# Swapping side chains on a minibinder for glutathione S-transferase

A histidine sits where a loop turns into a helix on the surface of a glutathione S-transferase from Pseudomonadota. Its ring can both form hydrogen bonds and lie against nonpolar side chains, and the 90-residue minibinder we start with engages it in both ways.

The target sequence: MSTLTLVTGNKTYSSWSLRPWLLLKHLGVEFHEISVPLHAPDATGQITRYSPSGRVPVLLDGNQVIWESLAIGEYLAERYPTVWPAEAHRRALARSAANEMHAGFTALREELPFNCRTRRSGVMPSHVAQAEIGRIVALWKTCRQTVHGEEGPWLFGCFTCADAMFAPVALRFHTYGVALPEEAKIYVDTVRQDHHVQTWIQAACAETAAIPEEERGKPVGENDAM

The starting binder: SELTKEERFDLTFYIAQNLLWENQPEAALEVLQEAYENEPPENKDELLEVILLLFAYASQYLDDPEELDDMFDQMDEKSGGRLYEIFRRR

Co-folded model of the target and the binder:
């Protein structure tokens, strides 16, 4: 029986690897993980052994090679109907929001690099990055407005690929202490309290390698997995 | 103040956006108007572009669109019509 393999980068720094990893975990899908240390001198060479794009993540399913976080999500959607919301309007919105997160927010990504191992102080986002944060807040509000009653705390009630795509930025907001309105803070807490996210953070905290370009600001303390 | 131009713009945006999230549009407007008044003349147009960026994104999370329209109008009056001129060229 063929088992899926996911090729990832360091858990501390690889926001893009978290996306399909978290999706697979929430689907309950068993998979093997190949971790490539992004700090290693031969990291590019190691990644290109598996990835036609030279990037992680990559999903291997027998002879199939699927790269790009969102493409992996759509590949899994062919077998697992819960990858996207069941209702057509929510599903269209979920795809639009996920694709916007996938394609954009360059200033935010550059200024608040993913580092889920620590909390950081002394980083003031530029007004361009702050506008991008505002757009994410608005996207989350739009998604949550489709949810009624006790459907659950994820963007569309239950966990979907939209949450997988936004989980890394929610962790960035926690890492850098980004000021957020109350509903957005609640969503960040939902992501952080997730058992699978906690497992990822625990593994990241056990990593010792550092990538200096990704160590922005001044450390305040470790991110607690609890 | 010992802040650079960019630091002043970043701080102005930060404070105003947080006040809007806290449903304090009048306080946000006061911050924007004071920043405009205090900014050296050679930088005022660039600050207005920063304010337009704030308004463009604020429209996506404010519940009352008339509140944003009121803020735009008052900021335009403060700028002597310059905000609208910049907005038109986009």
């Amino acid at each position: 029986m063929s088992t899926l393999t996911l090729v990832t980068g360091n858990k501390t720094y690889s926001s893009w690897s978290l996306r399909p990893w978290l999706l697979l975990k929430h689907l309950g899908v068993e998979f093997h993980e190949i971790s490539v240390p992004l700090h290693a001198p031969d990291a590019t060479g190691q990644i290109t052994r598996y990835s036609p794009s030279g990037r992680v993540p990559v999903l291997l399913d027998g002879n199939q090679v699927i790269w790009e976080s969102l493409a992996i999500g759509e590949y899994l959607a062919e077998r697992y109907p819960t990858v996207w919301p069941a209702e057509a309007h929510r599903r269209a919105l979920a795809r639009s929001a996920a694709n916007e997160m996938h394609a954009g927010f360059t200033a935010l990504r550059e200024e608040l690099p993913f580092n889920c191992r620590t909390r950081r102080s002394g980083v003031m986002p530029s007004h361009v990055a702050q506008a991008e944060i505002g757009r994410i807040v608005a996207l989350w509000k739009t998604c949550r407005q489709t949810v009624h009653g006790e459907e659950g705390p994820w963007l569309f009630g239950c966990f979907t690929c939209a949450d997988a795509m936004f989980a890394p930025v929610a962790l960035r907001f926690h890492t850098y202490g980004v000021a957020l309105p109350e509903e957005a803070k609640i969503y960040v807490d939902t992501v952080r309290q997730d058992h699978h996210v906690q497992t990822w953070i625990q593994a990241a905290c056990a990593e010792t390698a550092a990538i200096p370009e990704e160590e922005r600001g001044k450390p305040v303390g470790e991110n607690d997995a609890m | 103040s010992e802040l650079t131009k960019e630091e002043r713009f970043d701080l102005t945006f930060y404070i105003a956006q947080n006040l809007l999230w806290e449903n304090q549009p009048e306080a946000a407007l006061e911050v924007l108007q004071e920043a405009y008044e205090n900014e050296p003349p050679e930088n005022k147009d660039e600050l207005l572009e920063v304010i337009l960026l704030l308004f463009a994104y604020a429209s996506q999370y404010l519940d009352d669109p008339e509140e944003l329209d009121d803020m735009f109008d008052q900021m335009d009056e403060k700028s002597g019509g310059r905000l609208y001129e910049i907005f038109r060229r986009r």

All structures and outcomes here come from computation, not from experiment.

On the binder's first helix, Asp10 hydrogen-bonds to that histidine, the target's His127, while Phe13 leans against it. Further along, Tyr14 and Gln17 meet target Gln130, and Trp21 covers target Val137, Leu180 and Pro181. The binder's third helix lays Val50, Leu53, Tyr57 and Gln60 along the target helix, and binder Asp63 forms a salt bridge with target Lys141.

Each round compares one swap in the binder with the reference, meaning the best design so far.

## Round 1: L53F

Does L53F damage the interface? Yes, binding is predicted to suffer. Binder Leu53 rests against target Ala131, and phenylalanine keeps that contact while also reaching target His127 and Val128. The added contacts bring no net benefit, perhaps because the rigid ring is too bulky for the space between the helices. Leu53 stays.

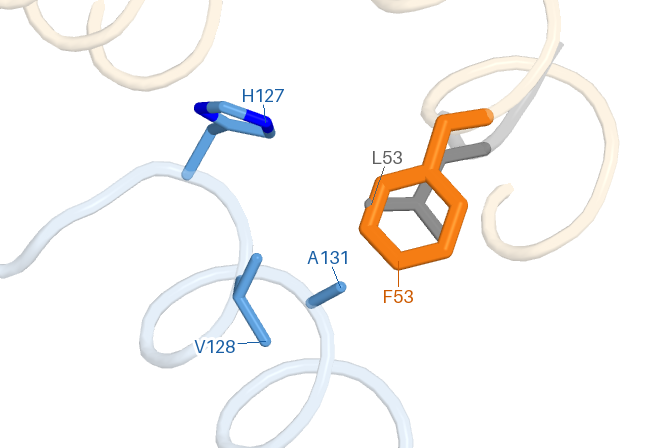
L53F, with the old side chain in gray, the new one in orange, and target His127, Val128 and Ala131 in blue. Only one of the repeated predictions is pictured each time, with dashes for its possible hydrogen bonds; the text follows the consensus of the predictions, so the two can differ.

## Round 2: D10Q

Is it true that D10Q would impair recognition of the target? It is, according to the prediction. Binder Asp10 hydrogen-bonds to the side chain and backbone of target His127. Glutamine, neutral and a carbon longer, gives up those bonds and lies along target Met124, Pro125 and Ser126. The backbone hydrogen bonds from binder positions 10 and 14 to target Gln130 disappear too. The reference keeps Asp10.

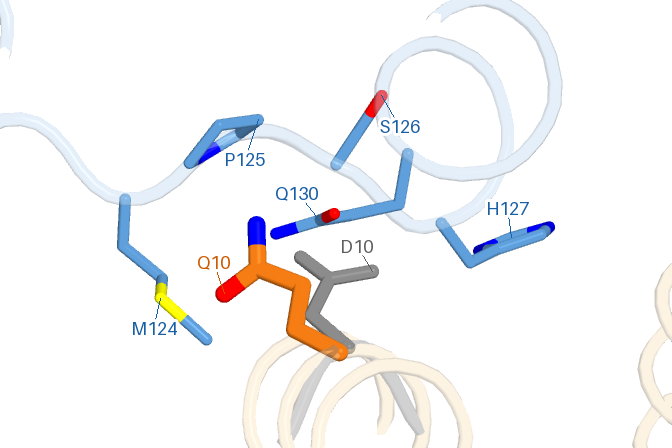
D10Q beside target Met124, Pro125, Ser126, His127 and Gln130.

## Round 3: Y57Q

Does Y57Q weaken or strengthen the binder's grip? It strengthens the predicted grip. Binder Tyr57 presses against target Ala131 and Arg135. Glutamine still touches Ala131 and makes a hydrogen bond to the backbone of Arg135. That bond may help, as may having a slimmer side chain so close to the target helix. The Y57Q design becomes the reference.

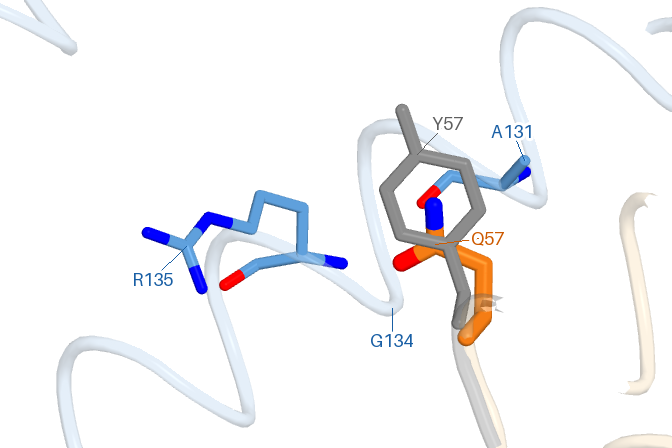
Y57Q with target Ala131, Gly134 and Arg135.

## Round 4: L53F alongside Gln57

With Gln57 in place, does the L53F variant gain or lose affinity? It loses a great deal of predicted affinity. The ring again adds target His127 and Val128 to the Ala131 contact, but now binder Gln57, one helical turn away, loses its bond to the target's Arg135 backbone. Bulk at position 53 plausibly disturbs how the third helix settles, and the swap is dropped.

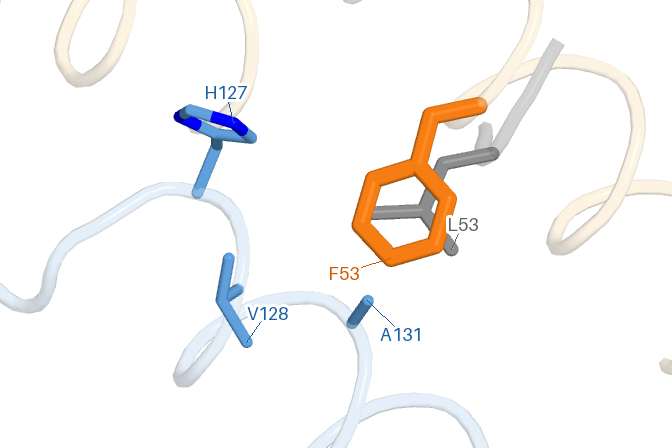
L53F shown against target His127, Val128 and Ala131.

## Round 5: L83F

Does L83F harm the interface? No, binding is expected to hold about level. Position 83 lies on the binder's fifth helix, where neither leucine nor phenylalanine makes lasting contact with the target, so a neutral result is unsurprising. The reference is unchanged.

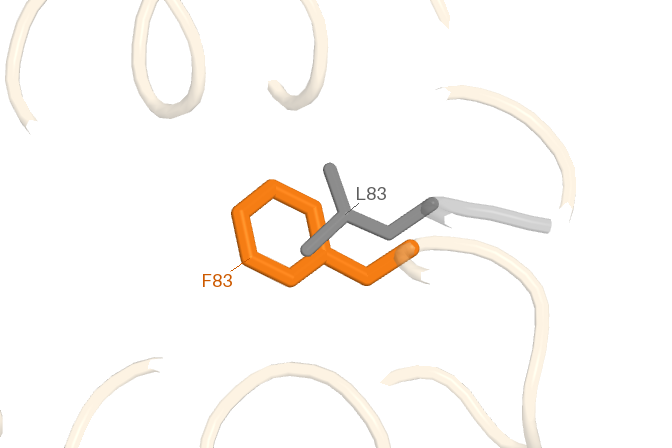
L83F, with no target residue near enough to be drawn.

## Round 6: F9A

Would F9A impair recognition? No, modelled recognition stays roughly steady. Phe9, on the binder's first helix, only grazes target His127, and alanine does the same. Removing a whole ring with so little effect suggests that it contributes little to the interface. With nothing gained, Phe9 remains.

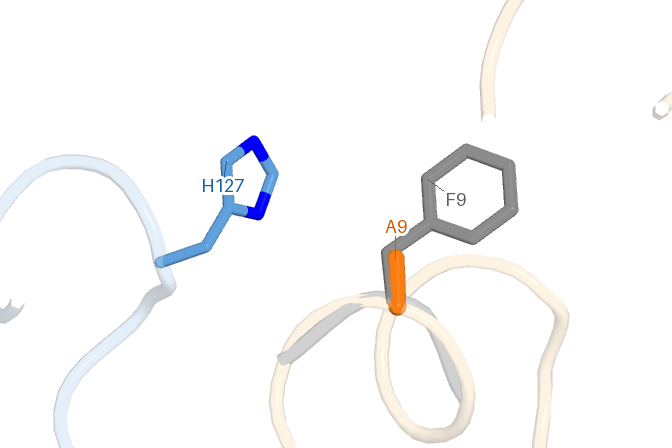
F9A next to target His127.

## Round 7: W21F

Does W21F loosen or tighten the grip? The computed grip tightens. Binder Trp21 lies on the nonpolar patch formed by target Val137, Leu180 and Pro181. Phenylalanine keeps these contacts and picks up target Ala179, which binder Tyr14 lets go, while binder Tyr61 settles against target Gly134.

The smaller ring seems to fit the patch more neatly while still covering it. W21F joins Y57Q in the reference.

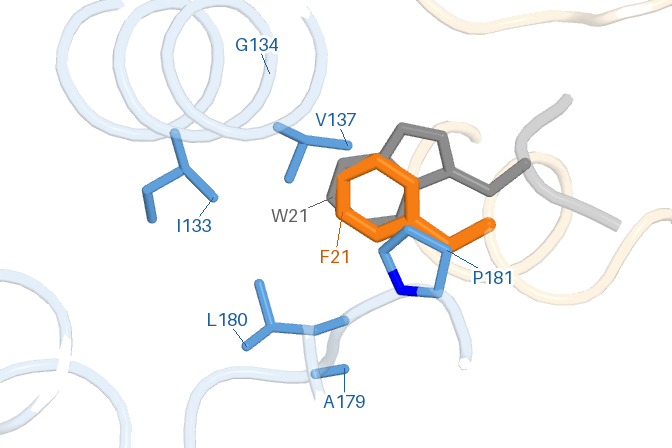
W21F among target Val137, Ala179, Leu180 and Pro181.

## Round 8: F21V

Does the F21V variant gain or lose affinity against the reference? Predicted affinity falls sharply. Valine still meets target Ala179, Leu180 and Pro181, but no longer reaches Val137. Binder Gln60 loses its hydrogen bond to target Arg135 and touches Ala138, while binder Tyr61 moves from target Gly134 and Ala138 to Pro181.

Valine is nonpolar, but apparently too short to span the patch from loop to helix. Phe21 stays.

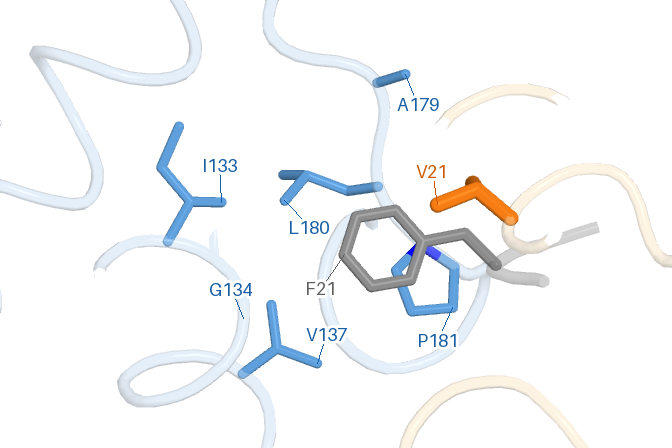
F21V with target Val137, Ala179, Leu180 and Pro181.

## Round 9: F21I

Does F21I damage the interface? Yes, binding is predicted to suffer badly. Of phenylalanine's partners on the target, isoleucine retains only Pro181, and binder Gln60 and Tyr61 rearrange just as they do with valine. Both side chains branch close to the backbone and probably cannot supply the reach and flat face of a ring. The swap is set aside.

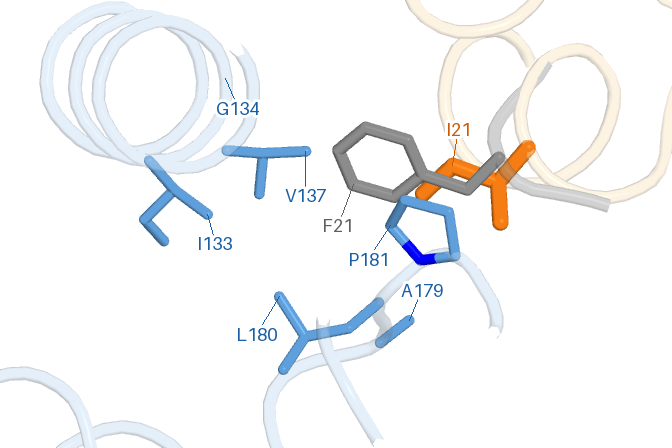
F21I facing target Val137, Ala179, Leu180 and Pro181.

## Round 10: F13V

Is it true that F13V would impair recognition? Yes, modelled recognition is poorer. Binder Phe13 spreads across target His127, Gln130 and Ala131, whereas valine falls short of Ala131. Binder Asp10 and Tyr14 also lose their backbone hydrogen bonds to target Gln130.

Some new contacts form, with binder Phe9 meeting target His127, binder Tyr14 meeting target Pro125, and binder Gln17 gaining a hydrogen bond to target Gln130. They seem not to make up for the ring, so Phe13 is kept.

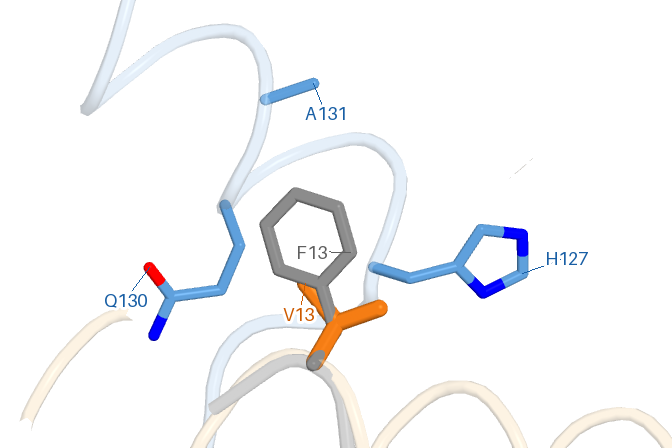
F13V beside target His127, Gln130 and Ala131.

## Round 11: L11F

Does L11F weaken or strengthen the grip? Neither, as the predicted grip is essentially unchanged. Leu11, on the binder's first helix, sits against target Met124, which phenylalanine merely brushes. This contact at the rim of the site appears to matter little. Leu11 remains.

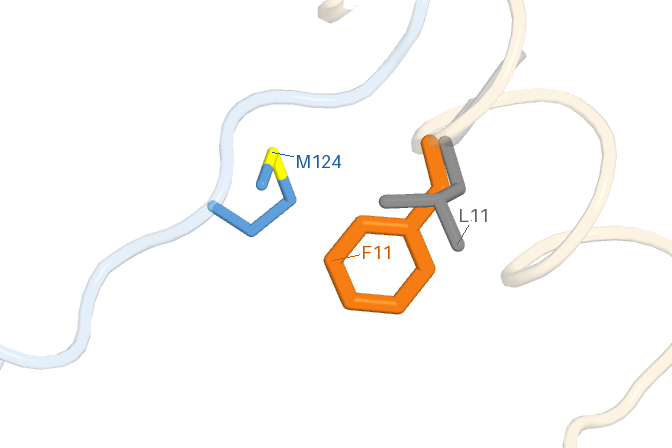
L11F near target Met124.

## Round 12: Q57T

Does the Q57T variant gain or lose affinity? It gains predicted affinity. Threonine gives up glutamine's hydrogen bond to the target's Arg135 backbone, keeps the contact with target Ala131, and adds one with Gly134.

That hydrogen bond is evidently dispensable. Glycine has no side chain and alanine only a methyl group, so a compact partner may let the helices nest more comfortably here. The reference now carries Thr57 and Phe21.

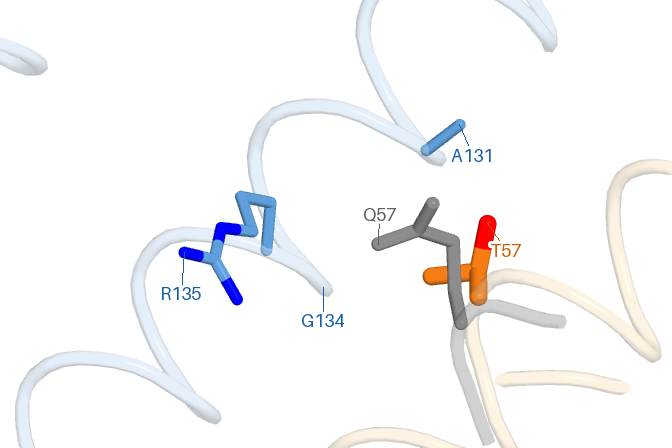
Q57T opposite target Ala131, Gly134 and Arg135.

## Round 13: F9I

Does F9I hurt the interface? No, binding is predicted to hold. Isoleucine makes firmer contact with target His127 than Phe9 does, and binder Tyr61 reaches target Val137, yet no clear advantage follows. Together with the alanine result, this suggests that position 9 is tolerant. The reference keeps Phe9.

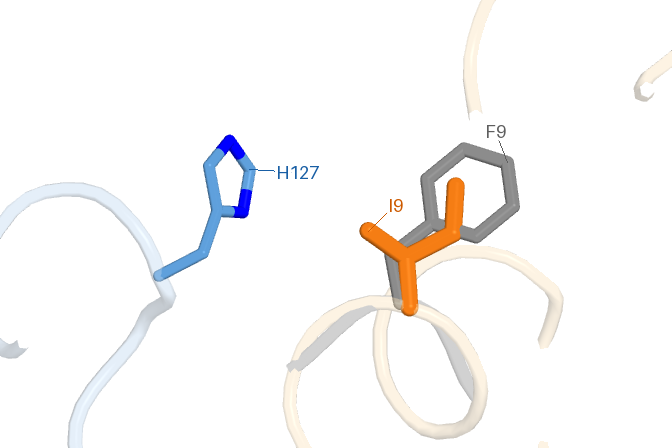
F9I alongside target His127.

## Round 14: T57Y

Would T57Y impair recognition? Yes, recognition is expected to decline. Restoring the starting tyrosine trades target Gly134 for Arg135 while keeping Ala131, and binder Tyr61 gains a contact with target Val137. The result fits the idea that this spot prefers less bulk, since glutamine improves on tyrosine and threonine on both. Thr57 stays.

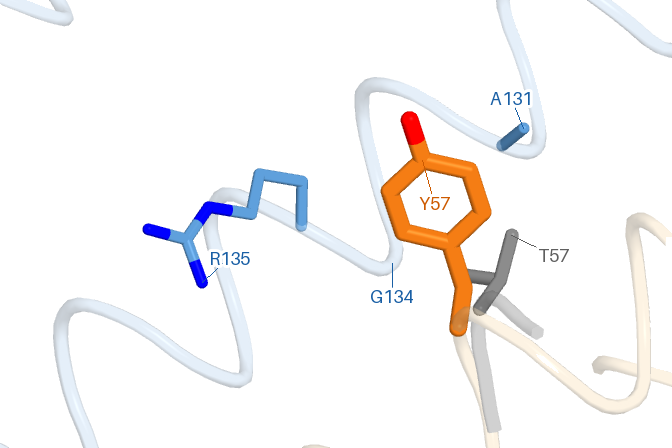
T57Y with target Ala131, Gly134 and Arg135.

## Round 15: F21I alongside Thr57

With Thr57 in place, does F21I weaken or strengthen the grip? It greatly weakens the computed grip. Isoleucine touches target Leu180 and Pro181 but misses Val137 and Ala179.

Elsewhere, binder Leu11 meets target Met124, binder Tyr61 meets target Val137, and the backbone of binder Leu62 hydrogen-bonds to target Lys141. These gains apparently cannot replace a ring across the patch, and Phe21 is retained.

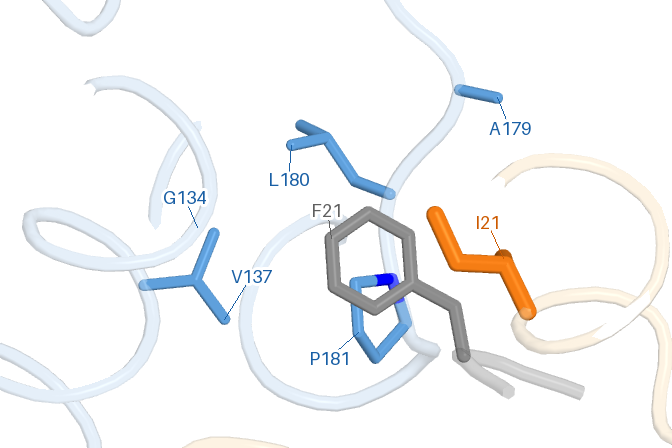
F21I among target Gly134, Val137, Ala179, Leu180 and Pro181.

## Round 16: D10N

Does the D10N variant gain or lose affinity? Neither; predicted affinity is about the same. Asparagine preserves aspartate's contact with target Ser126 and its hydrogen bonds to His127, and adds a backbone hydrogen bond to target Gln130. Asparagine and glutamine are both neutral, but only the longer one does worse, so length probably matters more than charge here. Asp10 stays.

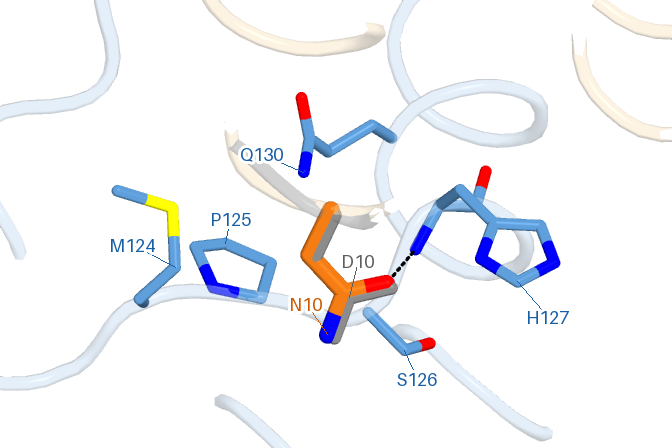
D10N beside target Met124, Pro125, Ser126, His127 and Gln130.

## The final design: W21F/Y57T

The best design overall carries W21F/Y57T. It is predicted to bind far better than the starting design, and its interface is modelled with confidence.

Its sequence: SELTKEERFDLTFYIAQNLLFENQPEAALEVLQEAYENEPPENKDELLEVILLLFATASQYLDDPEELDDMFDQMDEKSGGRLYEIFRRR

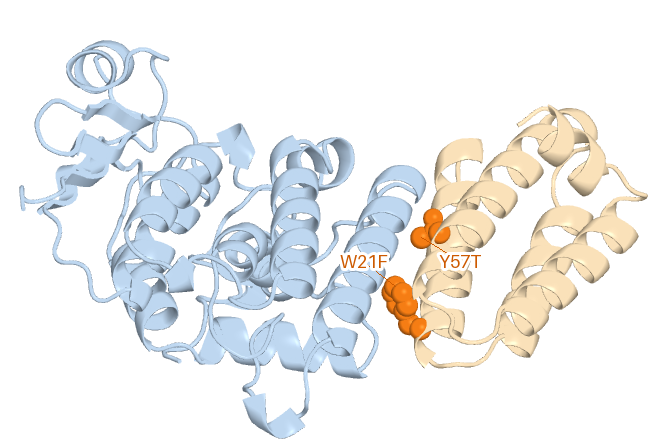
The final complex, with the target in pale blue, the binder in pale orange, and the W21F/Y57T side chains as orange spheres.

## What this target wants from a binder

Around target His127, the predictions favor a short hydrogen-bonding side chain at binder position 10, either aspartate or asparagine, and a phenylalanine at 13 that stretches to target Ala131. Opposite the target's small Ala131 and Gly134, they favor modest bulk, with leucine at 53 and threonine at 57. On the nonpolar patch of target Val137, Ala179, Leu180 and Pro181, they favor an aromatic ring at 21, with phenylalanine ahead of tryptophan.

Binder Tyr14, Gln17, Val50, Gln60, Tyr61 and Asp63 complete the modelled interface, though no swap tests them directly. Positions 9, 11 and 83 are largely indifferent to the swaps tried.

The choices to avoid are valine or isoleucine at 21, valine at 13, glutamine at 10, phenylalanine at 53 and tyrosine at 57. Extra contacts alone are a poor guide: the predictions favor side chains whose length and shape match the surface they face.